# Side-chain changes in a minibinder against a helix-turn-helix domain protein

The target is a helix-turn-helix domain protein from Bacillota.

Target sequence: MNQFATRIYELRLEAGMTRAQLAQKLGVSVRTISYWESGERECSFDMLLTICALFNTTADYLLGKSEY

Starting binder: DEEFEALRRMLKRLQYRAEKKLATARQVESLIRLFKENGIITDEEYEELMKYLREEVAKGKSAEAFKKILEILKEKFEKSQ

Predicted complex (target, then binder):
């Protein structure tokens, strides 16, 4: 089971961002961020790469294949 | 308690990243604030840690300061359990 919802939530908090701030940086709605963090929706692969770049992390971390 | 588990995971991850010199002052500041907001540290402890962080970053000693702060937060977290 992938960890995307848990890890995007935690990365956002670690960076000191509100959902609105993250939405603005990614060019998505605040509702999209809420859907991701609740696990109701997943992002596209291109968006996944964008998120990795934003938080200076890896897809393996976001998806739960890596602990760090 | 889900929020305490999230803080534990964030602390563990940030300690790992600090050892690899991948942590940032903003990340450490965010965790200090979250610990205060969740009652794990007091307002006075928050101010002391933030002052220490700012002083050490200004001296170019951020890597050592990050590790020390994160160990202090770990000790406070463990005492709160």
């Amino acid at each position: 089971m992938n960890q995307f919802a848990t890890r995007i939530y935690e990365l956002r908090l670690e960076a000191g961002m509100t959902r609105a701030q993250l939405a603005q940086k990614l060019g998505v709605s605040v509702r999209t961020i809420s859907y991701w963090e609740s696990g109701e929706r997943e992002c596209s692969f291109d968006m996944l790469l964008t998120i990795c770049a934003l938080f200076n992390t890896t897809a393996d971390y976001l998806l739960g294949k890596s602990e760090y | 308690d889900e929020e305490f588990e999230a803080l534990r995971r964030m602390l563990k991850r940030l300690q790992y990243r600090a050892e690899k010199k991948l942590a940032t002052a903003r990340q450490v500041e965010s965790l200090i604030r979250l610990f205060k907001e969740n009652g794990i540290i007091t307002d006075e402890e928050y101010e002391e840690l933030m002052k220490y962080l700012r002083e050490e970053v200004a001296k170019g000693k951020s890597a050592e300061a990050f590790k020390k702060i994160l160990e202090i937060l770990k000790e406070k977290f463990e005492k709160s359990q």

Every structure and binding effect described here was predicted by computation, not measured.

## Round 1: R13→E

In the binder's first helix, R13 formed a salt bridge with target E14 and lay against target Y61, hydrogen bonding to it. The predicted effect of glutamate was strongly negative. The variant could not be placed reliably on the target, probably because the reversed charge would repel E14.

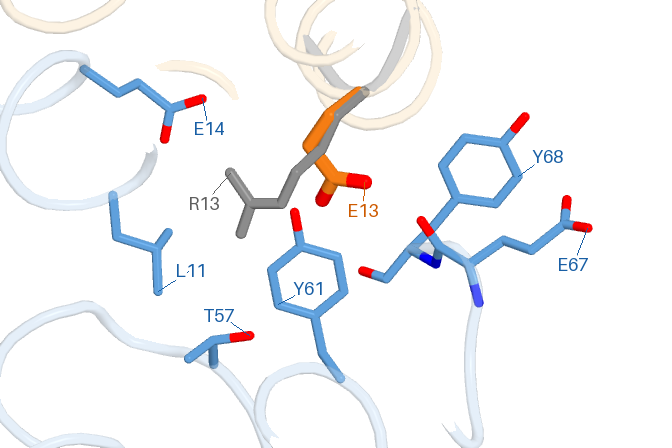
R13→E, with the variant laid onto the earlier pose near target E14 and Y61; the old side chain is gray, the new one orange and the target's residues blue. Throughout, dashed lines are the polar contacts of just the one model drawn; the description keeps to bonds found in a majority of the models.

## Round 2: R9→K

Binder R9, a turn earlier, rested on target E10 and formed a salt bridge with it. Lysine ranked far lower than the baseline, still the starting design. Its pose was uncertain. Since the charge was preserved, the site may need arginine's longer reach or its broad guanidinium group.

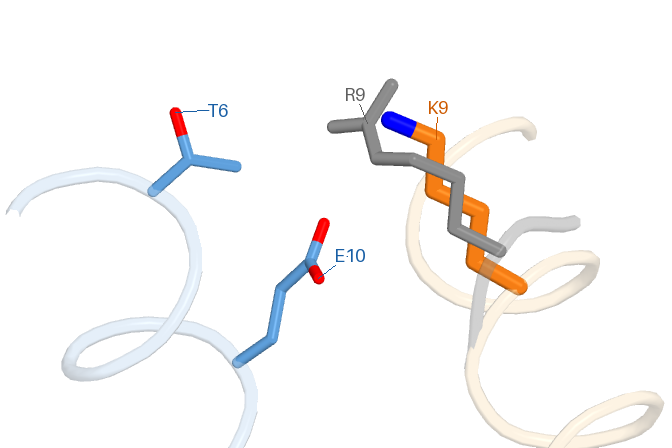
R9→K beside target T6 and E10.

## Round 3: Y16→F and R33→I

Binder Y16, in the first helix, leaned on target Y68, while R33 in the second grazed target L13 and G16. The pair was predicted to be deleterious. No dependable pose emerged, so the cost could have come from losing the hydroxyl, the charge or both.

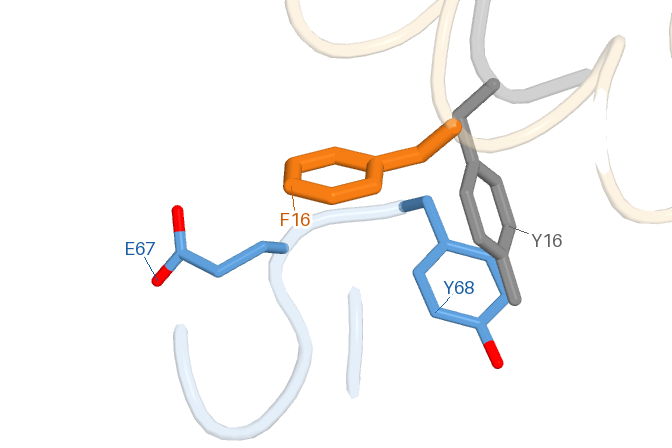
Y16→F near target E67 and Y68.

## Round 4: M10→I and E19→G

Both changes fell in the binder's first helix, where M10 sat against target E10, L13 and E14, and E19 had no lasting target contact. The variant ranked higher and became the baseline.

I10 kept the same partners, and G19 stayed clear of the target. Binder K12 gained a salt bridge with target E67, and binder L14 settled against target E14. Binder S30 stopped leaning on E14 and gained a hydrogen bond to the target's L13 backbone. The less flexible isoleucine may have seated the helix better, but neither change was tested alone.

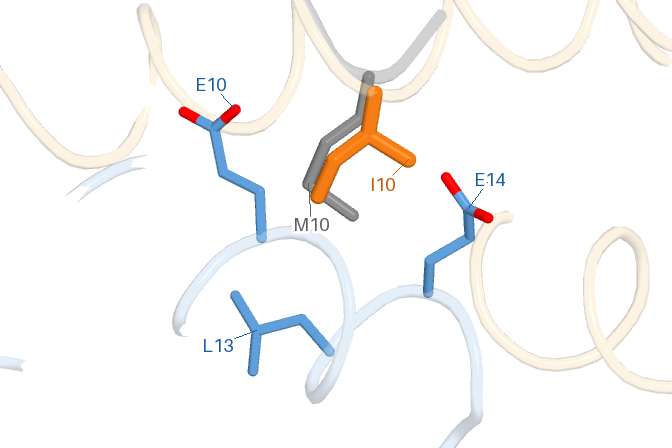
M10→I among target E10, L13 and E14.

## Round 5: Y46→A

Binder Y46, in the third helix, made no steady contact with the target. Alanine was predicted to be neutral and was not kept. It too lay away from the interface, which probably explains the tolerance.

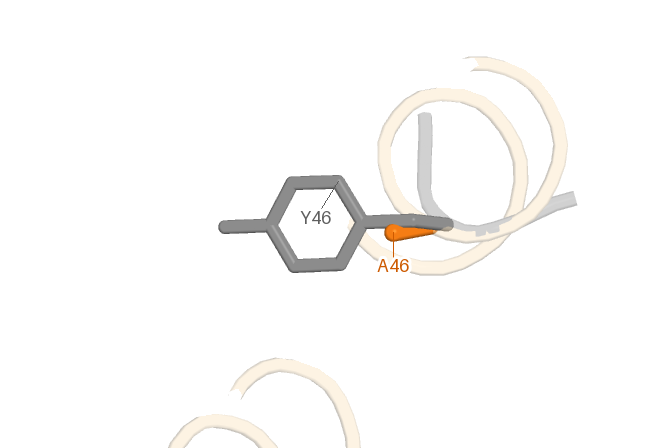
Y46→A, with no target residue close enough to draw.

## Round 6: R13→K and R17→K

In the baseline, binder R13 paired with target E14, hydrogen bonded to T57 and lay against Y61. Binder R17, a turn further on, only brushed target N56. Together, the lysines ranked far lower.

K13 kept the salt bridge and touched Y61 and Y68, but lacked the T57 bond. The pose shifted, bringing binder K17, K20 and L22 against target Y68 while separating binder A6 from target E10, I10 from L13, and K12 from E67. Positive charge alone seemed insufficient to preserve the arrangement, though either change could have been responsible.

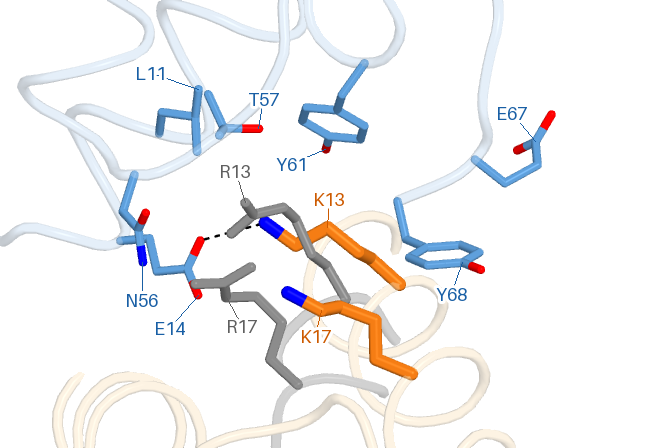
R13→K and R17→K near target E14, N56, T57, Y61 and Y68.

## Round 7: E3→M and K12→E

Near the start of the binder, E3 had no regular target partner. Binder K12 formed a salt bridge with target E67 and rested on Y68. This pair ranked about level with the baseline and was set aside. M3 reached target L13, whereas E12 lost the bridge and only skimmed Y68. The effects might have cancelled, or both might have been small.

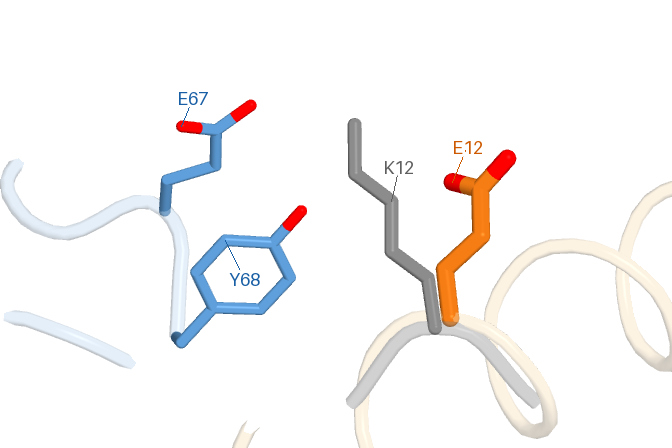
K12→E beside target E67 and Y68.

## Round 8: I10→Y and R13→Y

Binder I10 contacted target E10, L13 and E14, and binder R13 linked target E14, T57 and Y61. With tyrosine at both positions, the predicted effect was negative.

The binder adopted a different pose. Y10 touched target L13 and hydrogen bonded to E14, while Y13 lay against target Y9, E10 and L13, hydrogen bonding to E10. These contacts apparently did not make up for the arginine's lost network, although the bulk at position 10 may also have mattered.

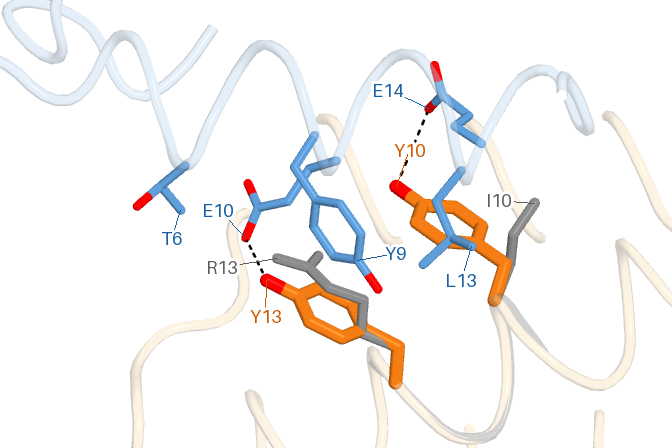
R13→Y and I10→Y, with the old binder laid onto the new pose near target Y9, E10, L13 and E14.

## Round 9: F77→Y

Binder F77, in the fourth helix, had no sustained contact with the target. Adding a hydroxyl was predicted to be neutral, and the baseline stayed. Y77 also remained off the interface. The salt bridge from binder K12 to target E67 disappeared, hinting that it contributed little.

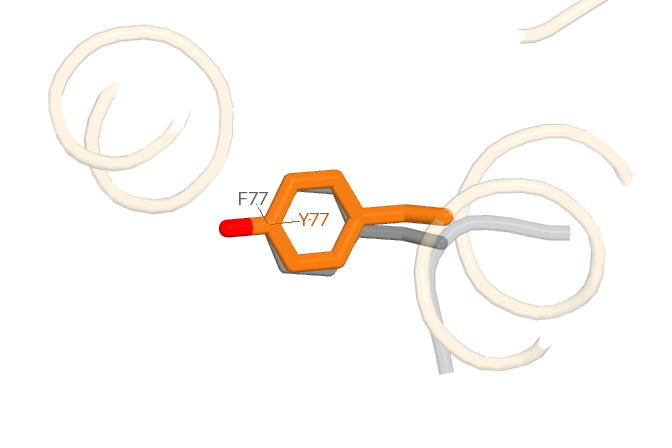
F77→Y, with no target residue within drawing range.

## Round 10: R13→I

This change replaced only binder R13, the partner of target E14, T57 and Y61. Isoleucine was predicted to be strongly deleterious. The model gave no trustworthy placement. A short hydrocarbon side chain can form neither a salt bridge nor a hydrogen bond, so the result suggested that the site needed arginine's polar end, beyond simply avoiding a negative charge.

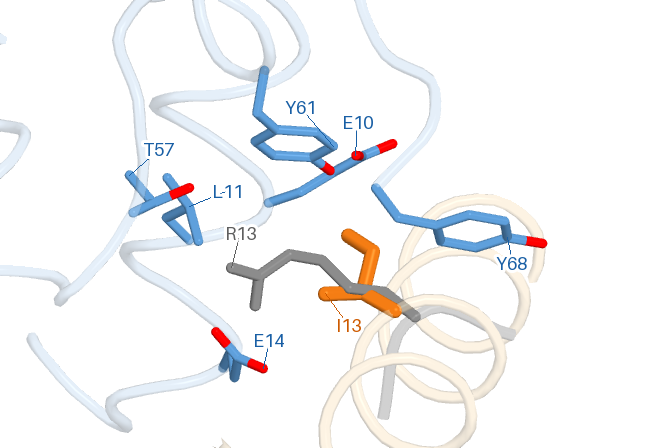
R13→I near target E14, T57 and Y61.

## Round 11: R26→Y and S30→M

In the binder's second helix, R26 hydrogen bonded to the backbone of target A15, and S30 to that of target L13. The variant ranked far below the baseline. Its position on the target was unresolved. Methionine lacks serine's hydroxyl and needs more room, and tyrosine might not reproduce arginine's bond, but their separate costs were unknown.

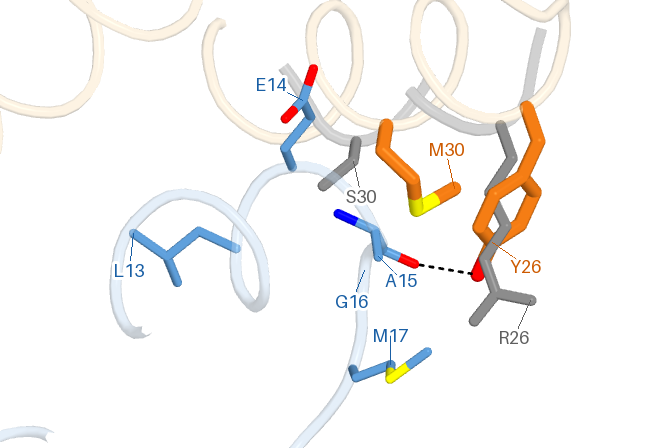
S30→M and R26→Y along target L13, E14, A15 and G16.

## Round 12: A6→V

Binder A6, early in the first helix, touched target E10. The predicted effect of valine was positive, and the variant became the baseline. V6 rested against target Y9 instead. Its extra methyl groups probably let it reach the aromatic ring, a better match for a nonpolar side chain than glutamate.

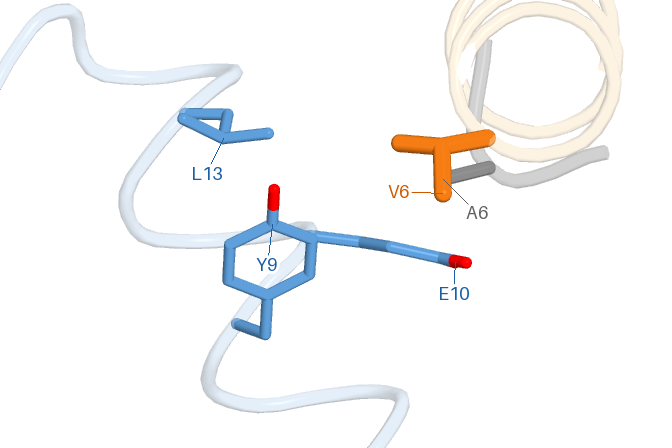
A6→V beside target Y9, E10 and L13.

## Round 13: K12→E

Binder K12, which still paired with target E67 and lay against Y68, was now changed alone. Glutamate left the ranking essentially unchanged and was not adopted. E12 made only a glancing contact with Y68. As rounds 7 and 9 had hinted, this salt bridge appeared dispensable, perhaps because exposure to water weakened it.

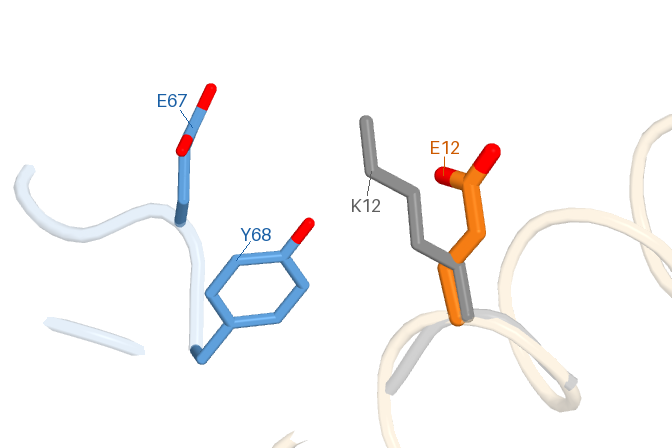
K12→E next to target E67 and Y68.

## Round 14: L34→F

Binder L34, in the second helix, sat against target L13. Phenylalanine ranked lower. F34 kept that contact, while binder R13 gained contact with target E14 and binder R26 with target A15. The contacts did not explain the decline, though the rigid ring may have fitted less well than leucine.

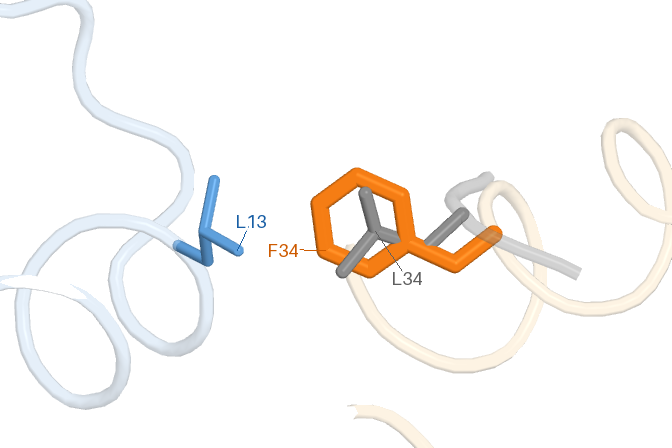
L34→F beside target L13.

## Round 15: Y16→L

Binder Y16 lay against the target's Y68, in a loop at the end of the chain. Leucine had a large negative predicted effect.

L16 touched both E67 and Y68, and binder R17 and K20 moved against Y68, with R17 hydrogen bonding to its backbone. However, binder I10 lost target L13, K12 lost E67, and R17 lost its bond to the N56 backbone. Tyrosine may have helped hold the helix in position. Phenylalanine had also ranked lower in round 3, but alongside another change, so the hydroxyl's role remained open.

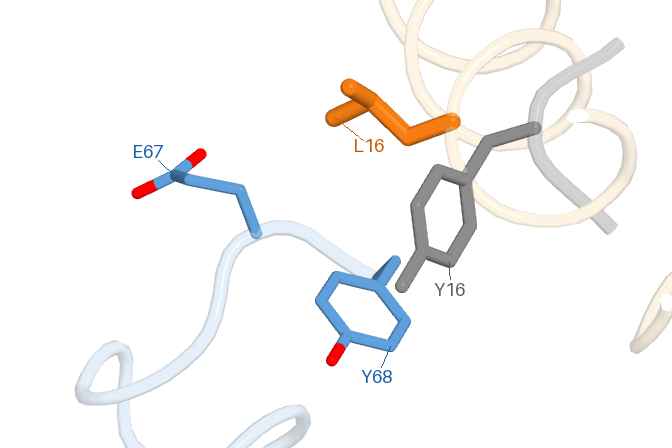
Y16→L near target E67 and Y68.

## Round 16: L34→R

Binder L34, the nonpolar partner of target L13, was replaced with a long, charged residue. Arginine was predicted to be deleterious. R34 still touched L13 and added a hydrogen bond to its backbone. As with phenylalanine, keeping the contact was not enough, suggesting that leucine's compact shape suited this spot.

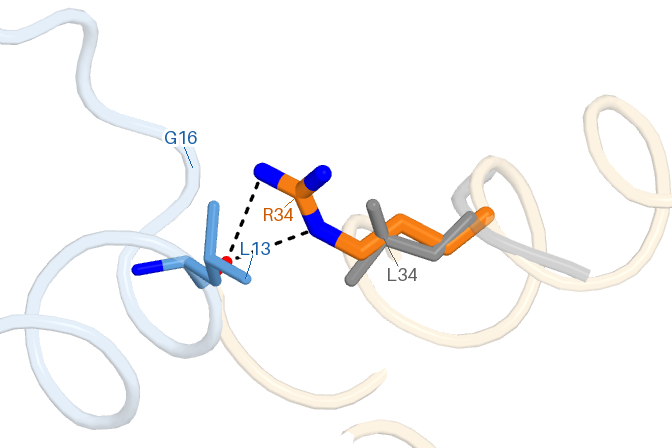
L34→R near target L13 and G16.

## What the predictions favor

The best design came from round 12 and carried A6→V, M10→I and E19→G. It ranked far higher than the start, with a confidently predicted interface.

Final binder: DEEFEVLRRILKRLQYRAGKKLATARQVESLIRLFKENGIITDEEYEELMKYLREEVAKGKSAEAFKKILEILKEKFEKSQ

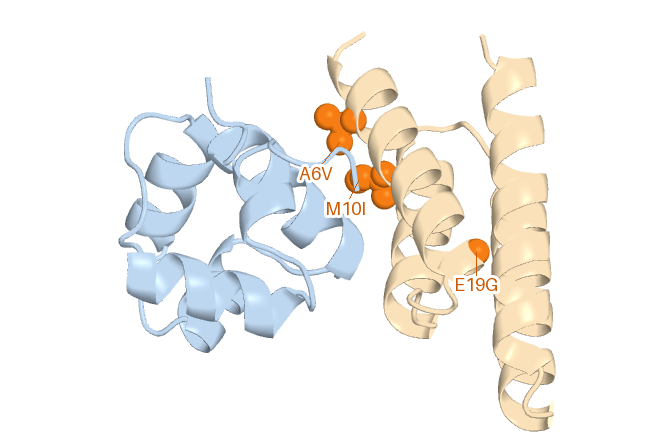
The final complex, with the target pale blue, the binder pale orange and the side chains that differ from the start as orange spheres.

The predictions favor arginines in the binder's first helix facing the target's glutamates: R9 for E10, and R13 for E14, T57 and Y61. Every variant that replaced either ranked lower, including those with lysine.

Around them, the target's Y9 and L13 appear to suit modest, branched nonpolar side chains: binder V6 against Y9, and I10 and L34 against L13. Valine's benefit was isolated, whereas isoleucine's was shared with G19. Tyrosine is favored at binder position 16, facing target Y68.

In the second helix, binder Q27 hydrogen bonds to target E14 but was never varied, and S30 bonds to the target's L13 and G16 backbone. The small, polar S30 is best retained along with R26, since they were only replaced together, at a large predicted cost. Binder positions 12, 46 and 77 tolerated the changes tried.

The predictions argue against an acidic or nonpolar residue at binder position 13, leucine at 16, and phenylalanine or arginine at 34. They also caution against judging a change by its new contacts, which several lower-ranking variants gained.